Target: phosphocarrier protein (HPr) from bacteria, possibly one domain of it: MTEKVTRQLKIVNEKGLHARAAAKLVEVVEGFDATAEVSHNGQSASGDSIMGLLMLAAAKGSTIDVEIAGSDAEPLADAMAALVADRFGEDM
Starting binder, a nanobody numbered sequentially along the chain: EVQLQASGGGLVQAGGSLRLSCAASRSEVFALTMGWYRQAPGKQRELVASIDYRGSTNYPDSVKGRFAISRDNAENTVYLQMNSLKPEDTAVYYCNTSFRGVLDFWGQGTQVTVSS

In silico complex, binder last:
């Protein structure tokens, strides 16, 4: 049975999905037995590709769509949501 | 915003028991490793229990067999059951959730004092 999880995550940090934020997102994705595909404005990127995530150009206030598959799909989805809600660990 | 609130500390006689609670403001943190740490005056903070998202637990030898970490995802709460308490367990206890240094959230501490 294929398990897929989808989430819509709103970007709330000032710098958006920039290099350091993308690196943290990749680190989270790599910690679970699951894969993620991240989409914004008709563009998509693998959740394990910093360059791909940067190319999405997701700014504060925008929403990224995440499709996650694998045995850890649910916990990865929750971890990604926690990271985005925490402003990727940034003060603003 | 992720917030953790530790509670349940107090004064207890040696041999007694306490249960600490750590309430999380967001359920997503349970995808991370949850841990309890303690710090006695003049000592470095040390891990006393952890539980990962799969339910795997870890304890240092100093508390193994006496402390048990558990979680209740429906209540967004992690517990630390402390049995057979000793004066050496006296410390401020903190709960934490973390992931590989990219996420690191700490609650306020709760004082546990074990009298002889």
């Amino acid at each position: 049975m294929t398990e897929k999880v989808t989430r819509q995550l709103k970007i709330v940090n000032e710098k958006g999905l920039h290099a350091r934020a993308a690196a943290k997102l990749v680190e989270v994705v790599e910690g679970f037995d699951a894969t993620a595909e991240v989409s914004h404005n008709g563009q998509s990127a693998s959740g394990d590709s910093i360059m791909g995530l940067l190319m999405l150009a997701a700014a504060k206030g925008s929403t990224i769509d995440v499709e996650i598959a694998g045995s850890d799909a649910e916990p990865l989805a929750d971890a990604m949501a926690a990271l985005v809600a925490d402003r990727f660990g940034e003060d603003m | 915003e992720v917030q953790l609130q530790a509670s349940g500390g107090g004064l207890v006689q040696a041999g007694g028991s306490l249960r600490l609670s750590c309430a999380a403001s967001r359920s997503e943190v349970f995808a991370l490793t949850m841990g309890w740490y303690r710090q006695a005056p003049g000592k470095q903070r040390e891990l006393v229990a952890s539980i990962d998202y799969r339910g795997s637990t870890n304890y240092p030898d100093s508390v193994k067999g006496r402390f048990a970490i558990s979680r209740d995802n429906a209540e967004n709460t992690v517990y630390l059951q402390m049995n057979s308490l000793k004066p050496e367990d006296t410390a401020v206890y903190y709960c934490n959730t973390s992931f590989r240094g990219v996420l690191d959230f700490w609650g306020q501490g709760t004082q546990v004092t074990v009298s002889s």

Nothing here was measured in a lab: the structures are computed, and each effect was called from how a structure prediction model scored the interface.

The first mutant was Y53Q + L103N. In the starting design, the binder's Tyr53 (CDR2) packed against the target's Phe32, Asp72 and Pro75 and hydrogen-bonded to Asp72, while Leu103 (CDR3) sat against the target's Leu83 and Asp86. The mutant was much less likely to bind, by the model, and the start remained the incumbent. Neither new side chain was placed reliably. Both swaps put a polar amide where a larger or greasier side chain had packed, which may be the cost, though the two were not separated.

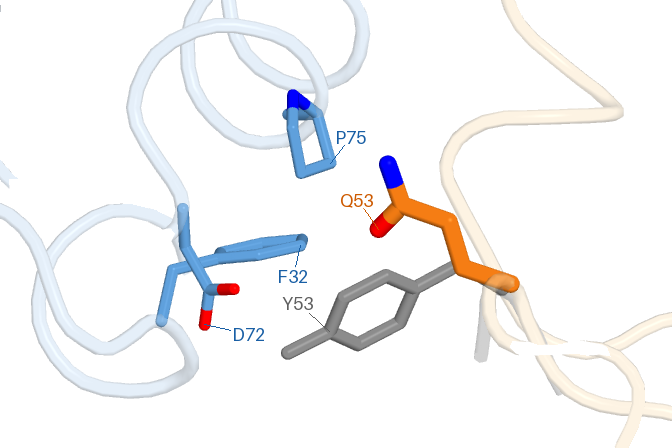
Y53Q laid onto the earlier design's pose, with the old side chain in gray, the new one in orange and the target's Phe32, Asp72 and Pro75 in blue. In every panel, a dashed line is a polar contact in that particular model; the text counts only contacts that most of the models share.

R26D + R100G came next. Binder Arg26 (CDR1) made only marginal contact with the target's Ala85; Arg100 (CDR3) lay against the target's Glu27. The predicted effect was strongly negative, and the incumbent stayed. The model gave no trustworthy position for either replacement. Both swaps removed positive charge from a binder facing several acidic residues, a plausible reason for the drop.

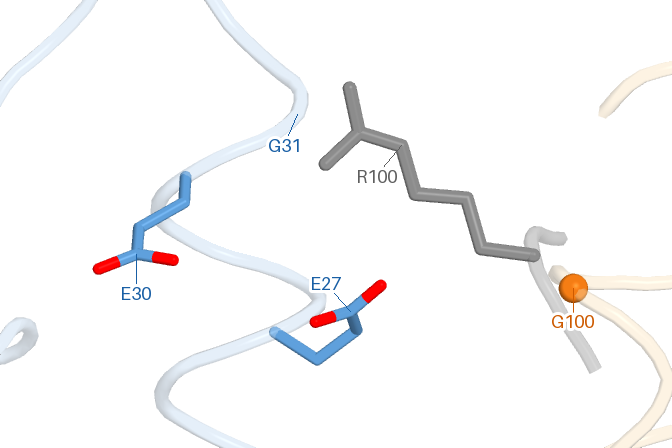
R100G laid onto the earlier design's pose, near the target's Glu27, Glu30 and Gly31.

In the mutant L32G + R100H, the first swap affected a CDR1 leucine resting on the target's Ala79, and the second again replaced the arginine beside Glu27. It was expected to be a weaker binder, so neither swap was kept. The new contacts could not be read with confidence. Glycine has no side chain to cover Ala79, and histidine is shorter than arginine and usually carries less positive charge; either loss could have contributed.

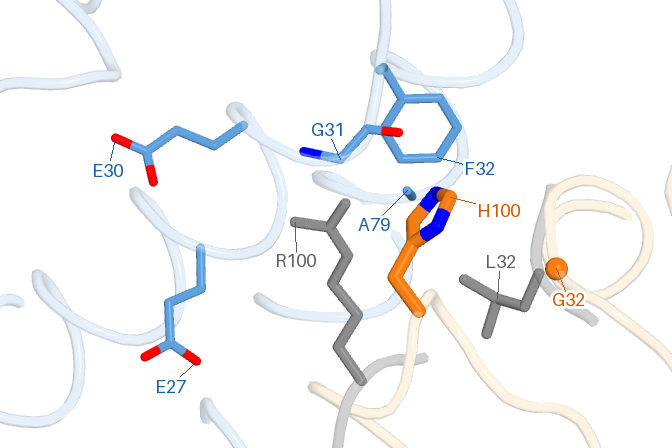
R100H and L32G, with the target's Glu27, Glu30, Gly31, Phe32 and Ala79.

L32V + V102N paired a small trim at the same leucine with a polar swap at Val102 (CDR3), which packed on the target's Lys24 and Glu27. By the model, this mutant was far less likely to bind, and the incumbent was unchanged. No dependable contacts emerged for Val32 or Asn102. Asparagine's polarity in a packed spot is the more obvious suspect, but the pair leaves that open.

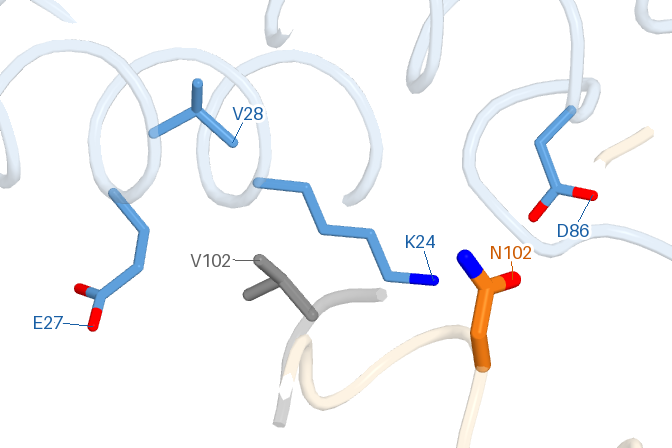
V102N laid onto the earlier design's pose, with the target's Lys24, Glu27, Val28 and Asp86.

Y53W + F99L changed two aromatic residues. Tyr53 had the contacts described above; Phe99 (CDR3) packed on the target's Val28, Gly31 and Phe32. The mutant was predicted to bind less well, and both positions reverted. Its pose was too uncertain to interpret. Leucine lacks the flat ring of phenylalanine and tryptophan is bulkier than tyrosine, so either could have disturbed the packing around Phe32.

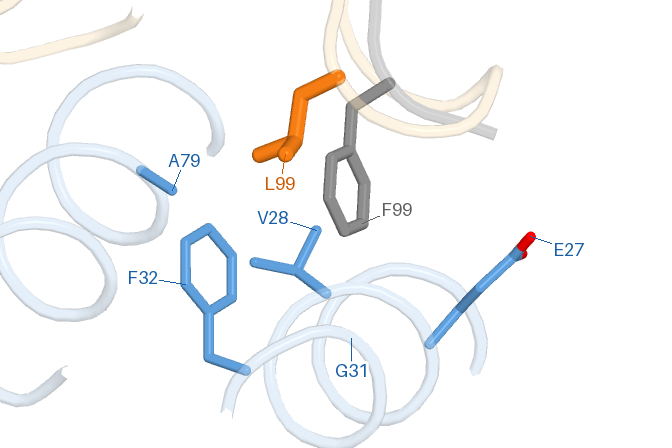
F99L, with the target's Glu27, Val28, Gly31, Phe32 and Ala79.

With Y53F + F105T, the first swap removed only the hydroxyl of Tyr53, and with it the hydrogen bond to Asp72. The second replaced Phe105 (CDR3), which packed on the target's Asp86, with a small polar residue. This mutant was more likely to bind, by the model, and became the incumbent, carrying Phe53 and Thr105. Phe53 kept the packing on Phe32, Asp72 and Pro75, Thr105 hardly reached Asp86, and binder Arg100 gained a salt bridge with Glu27. That new charge pairing may have outweighed the lost contacts; which swap prompted it is unknown.

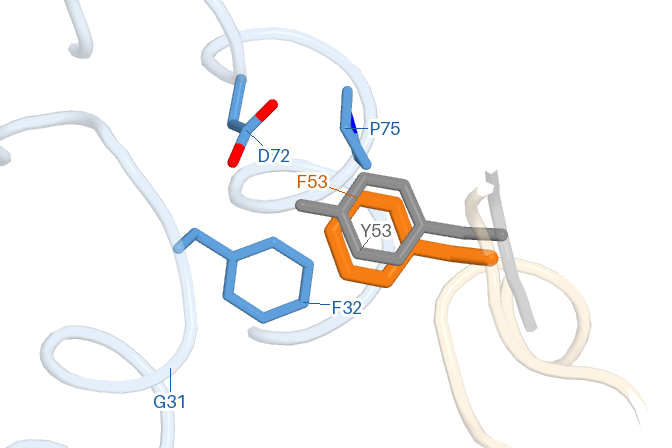
Y53F, with the target's Gly31, Phe32, Asp72 and Pro75.

R26H + R54T was built on that design. Arg26 now packed on the target's Ala85, and Arg54 (CDR2) formed a salt bridge with Asp72. The predicted effect was strongly negative, and the incumbent held. The replacements had no settled placement. Threonine is uncharged and cannot form the salt bridge with Asp72, a likely part of the loss.

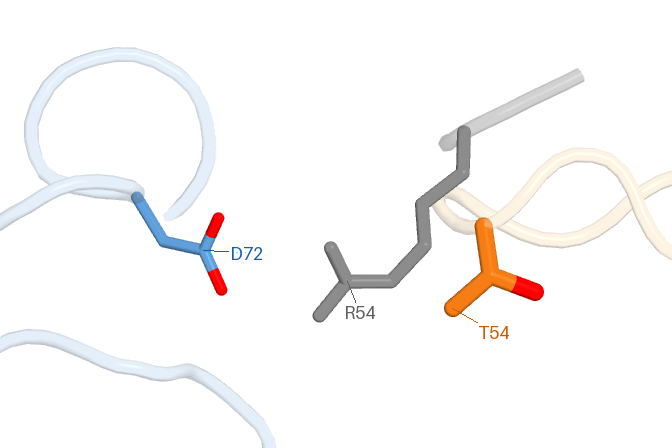
R54T, with the target's Asp72.

F99T was a single swap, at the phenylalanine packed on Val28, Gly31 and Phe32. The mutant was expected to be a much weaker binder, and Phe99 was retained. Thr99 could not be located with confidence. With no other change to share the blame, the loss fits replacing a large aromatic side chain with one too small and polar to fill the same space.

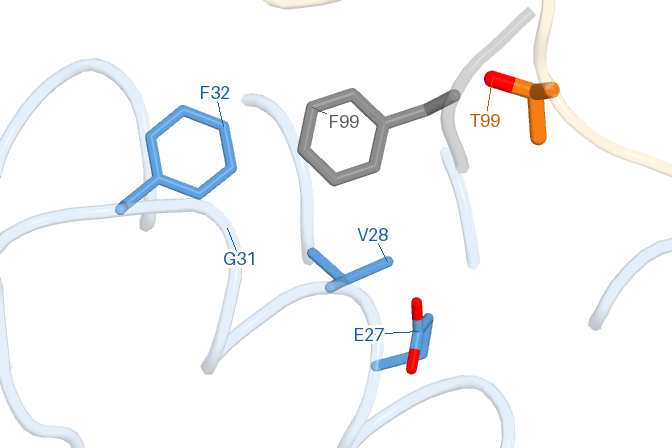
F99T laid onto the earlier design's pose, with the target's Glu27, Val28, Gly31 and Phe32.

A31G + F99Y removed the methyl group of Ala31 (CDR1), which packed on the target's Pro75, Asp78 and Ala79, and added a hydroxyl to Phe99. The model made this mutant far less likely to bind; the incumbent survived. Neither residue's new surroundings were predicted clearly. Tyrosine keeps the ring, so the trouble may lie in its extra polar group, in the lost methyl, or in both.

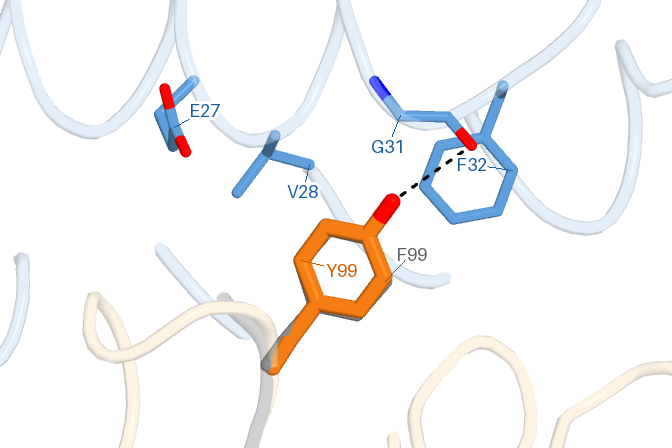
F99Y, with the target's Glu27, Val28, Gly31 and Phe32.

L32M + L103R changed two leucines, one on Ala79 and the other against Leu83 and Asp86. The result was a much weaker predicted binder, and both leucines stayed. There was no firm pose to inspect. An arginine might have been drawn to Asp86, but any such attraction did not rescue the pair; placing a charge beside Leu83 may have been costly.

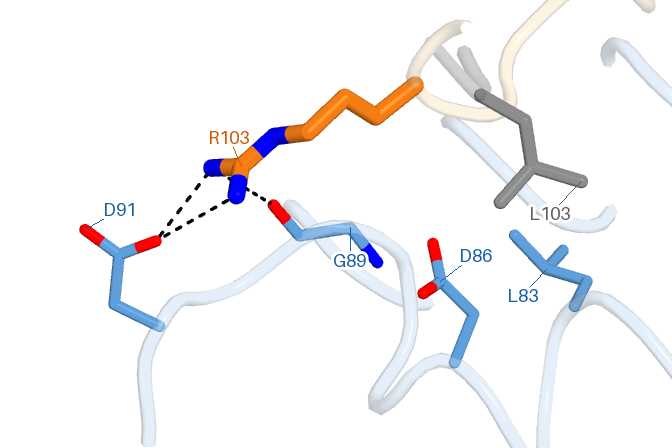
L103R, with the target's Leu83, Asp86, Gly89 and Asp91.

E28H + R54D altered Glu28 (CDR1), which packed on the target's Asp78 and Ala81, and reversed the charge of the arginine paired with Asp72. The predicted effect was strongly negative, and the incumbent was kept. The model did not commit to new contacts. An aspartate at position 54 would face Asp72 with like charge, a reasonable explanation, although the histidine's share is unknown.

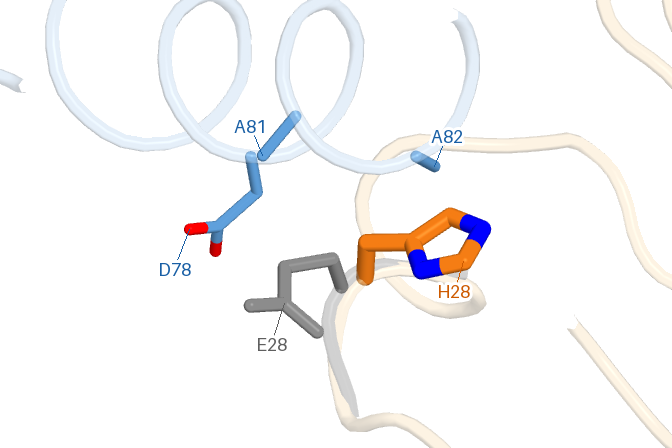
E28H laid onto the earlier design's pose, with the target's Asp78, Ala81 and Ala82.

F99I was another lone swap at Phe99. The mutant was less likely to bind, by the model, and was set aside. This time the contacts were readable: Ile99 still packed on Val28 and Phe32 but lost Gly31, while the backbone of binder Val2 gained a hydrogen bond to Asp86. Isoleucine is greasy but has no ring, so it probably filled this site less completely.

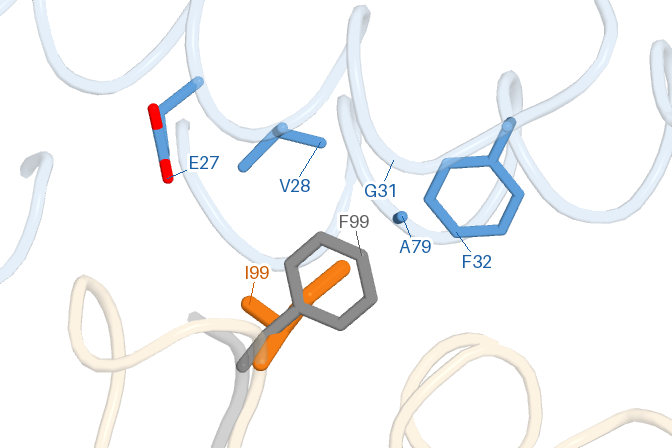
F99I, with the target's Glu27, Val28, Gly31, Phe32 and Ala79.

R26T + R100L removed two arginines. Arg26 packed on Ala85; the side chain of Arg100 paired with Glu27, hydrogen-bonded to that residue's backbone, and packed on Glu27 and Gly31. The mutant was expected to bind more weakly, and the incumbent stood. The whole pose shifted. Thr26 had no steady contact, and Leu100 kept packing on Glu27, with a hydrogen bond from its own backbone, but had no charge to offer. Ala31 lost Pro75, Phe99 lost Phe32 and Val102 lost Lys24, while Leu32 gained Ala82 and Glu28 came close to the like-charged Asp78. The missing salt bridge is a likely contributor.

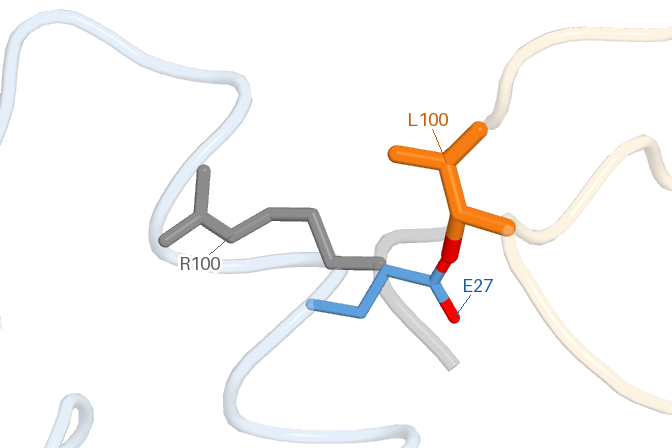
R100L, with the old binder laid onto the new pose and the target's Glu27 shown.

R26P + R100E tested the same two positions, with the same starting contacts. The predicted effect was strongly negative; both arginines remained. No reliable interface was produced. Glutamate at 100 would set negative charge against Glu27, which probably hurt, though the proline may also have mattered.

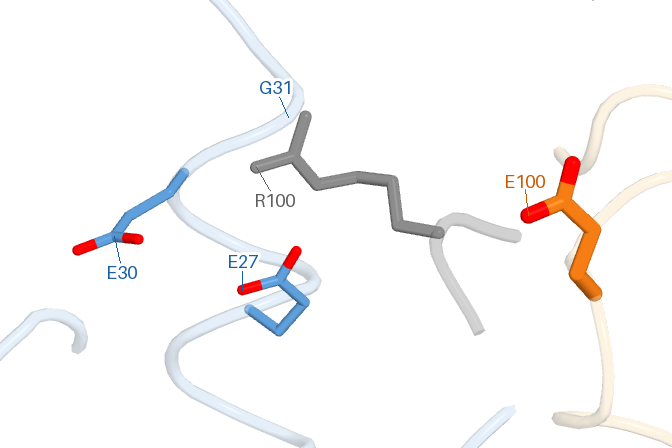
R100E laid onto the earlier design's pose, with the target's Glu27, Glu30 and Gly31.

R26I changed Arg26 alone, still packed on Ala85. This mutant was a stronger predicted binder and became the incumbent, now with Ile26, Phe53 and Thr105. Ile26 only grazed Ala82 and Ala85, and Glu28 moved close to the like-charged Asp78. These contacts do not explain the gain.

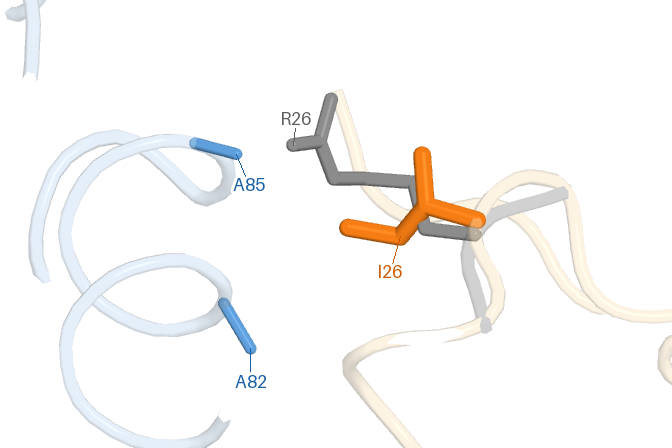
R26I, with the target's Ala82 and Ala85.

V102E put a charged side chain in place of the valine packed on Lys24 and Glu27. By the model, the mutant was far less likely to bind, and Val102 was kept. Glu102 had no trustworthy placement. Lys24 could in principle attract it, but Glu27 would repel it, and a charge is a poor substitute for valine's greasy packing.

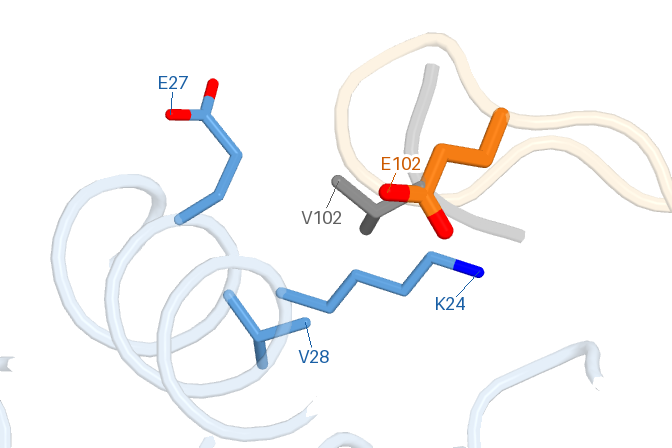
V102E laid onto the earlier design's pose, with the target's Lys24, Glu27 and Val28.

F53Y + L103M restored the hydroxyl at position 53, where Phe53 packed on Phe32, Asp72 and Pro75, and exchanged Leu103, on Leu83 and Asp86, for another greasy residue. The predicted effect was positive, and the mutant became the incumbent. Tyr53 kept the packing and regained the hydrogen bond to Asp72; Met103 packed on Ala82 and Leu83, and Glu28 added contact with Ala81. The recovered hydrogen bond and methionine's flexible, nonpolar chain may both have helped.

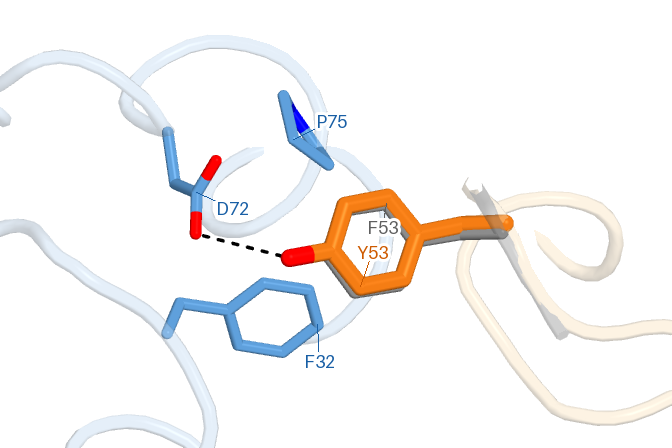
F53Y, with the target's Phe32, Asp72 and Pro75.

That mutant was the overall best, with a far stronger prediction than the start and a moderately confident interface. It differed from the start by R26I, L103M and F105T: EVQLQASGGGLVQAGGSLRLSCAASISEVFALTMGWYRQAPGKQRELVASIDYRGSTNYPDSVKGRFAISRDNAENTVYLQMNSLKPEDTAVYYCNTSFRGVMDTWGQGTQVTVSS

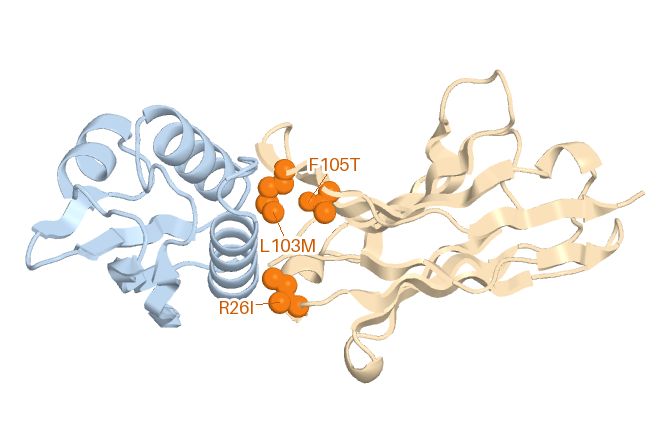
The whole final complex, with the target in pale blue, the binder in pale orange and the side chains that differ from the start as orange spheres.

For this target, the predictions favor a greasy, partly aromatic surface flanked by positive charge. Phe99 is the clearest anchor: threonine and isoleucine each weakened the prediction alone, and the leucine and tyrosine mutants also fell, though in pairs. Position 53 suits an aromatic ring on Phe32 and Pro75; tyrosine and phenylalanine both appeared in improved designs, while tryptophan and glutamine appeared only in losing pairs. Arginines at 100 and 54 match Glu27 and Asp72, and every mutant that removed either one did worse, always alongside another swap. Val102 should stay nonpolar, since glutamate alone was strongly unfavorable. Position 103 seems to want leucine or methionine rather than asparagine or arginine, and Ala31 and Leu32 are best left alone, with less certainty because their swaps were all paired. Position 26 accepted isoleucine, for reasons the contacts do not show, and position 105 tolerated threonine within an improved pair. The main things to avoid are acidic side chains facing Glu27 or Asp72, and polar or undersized ones in the greasy patches.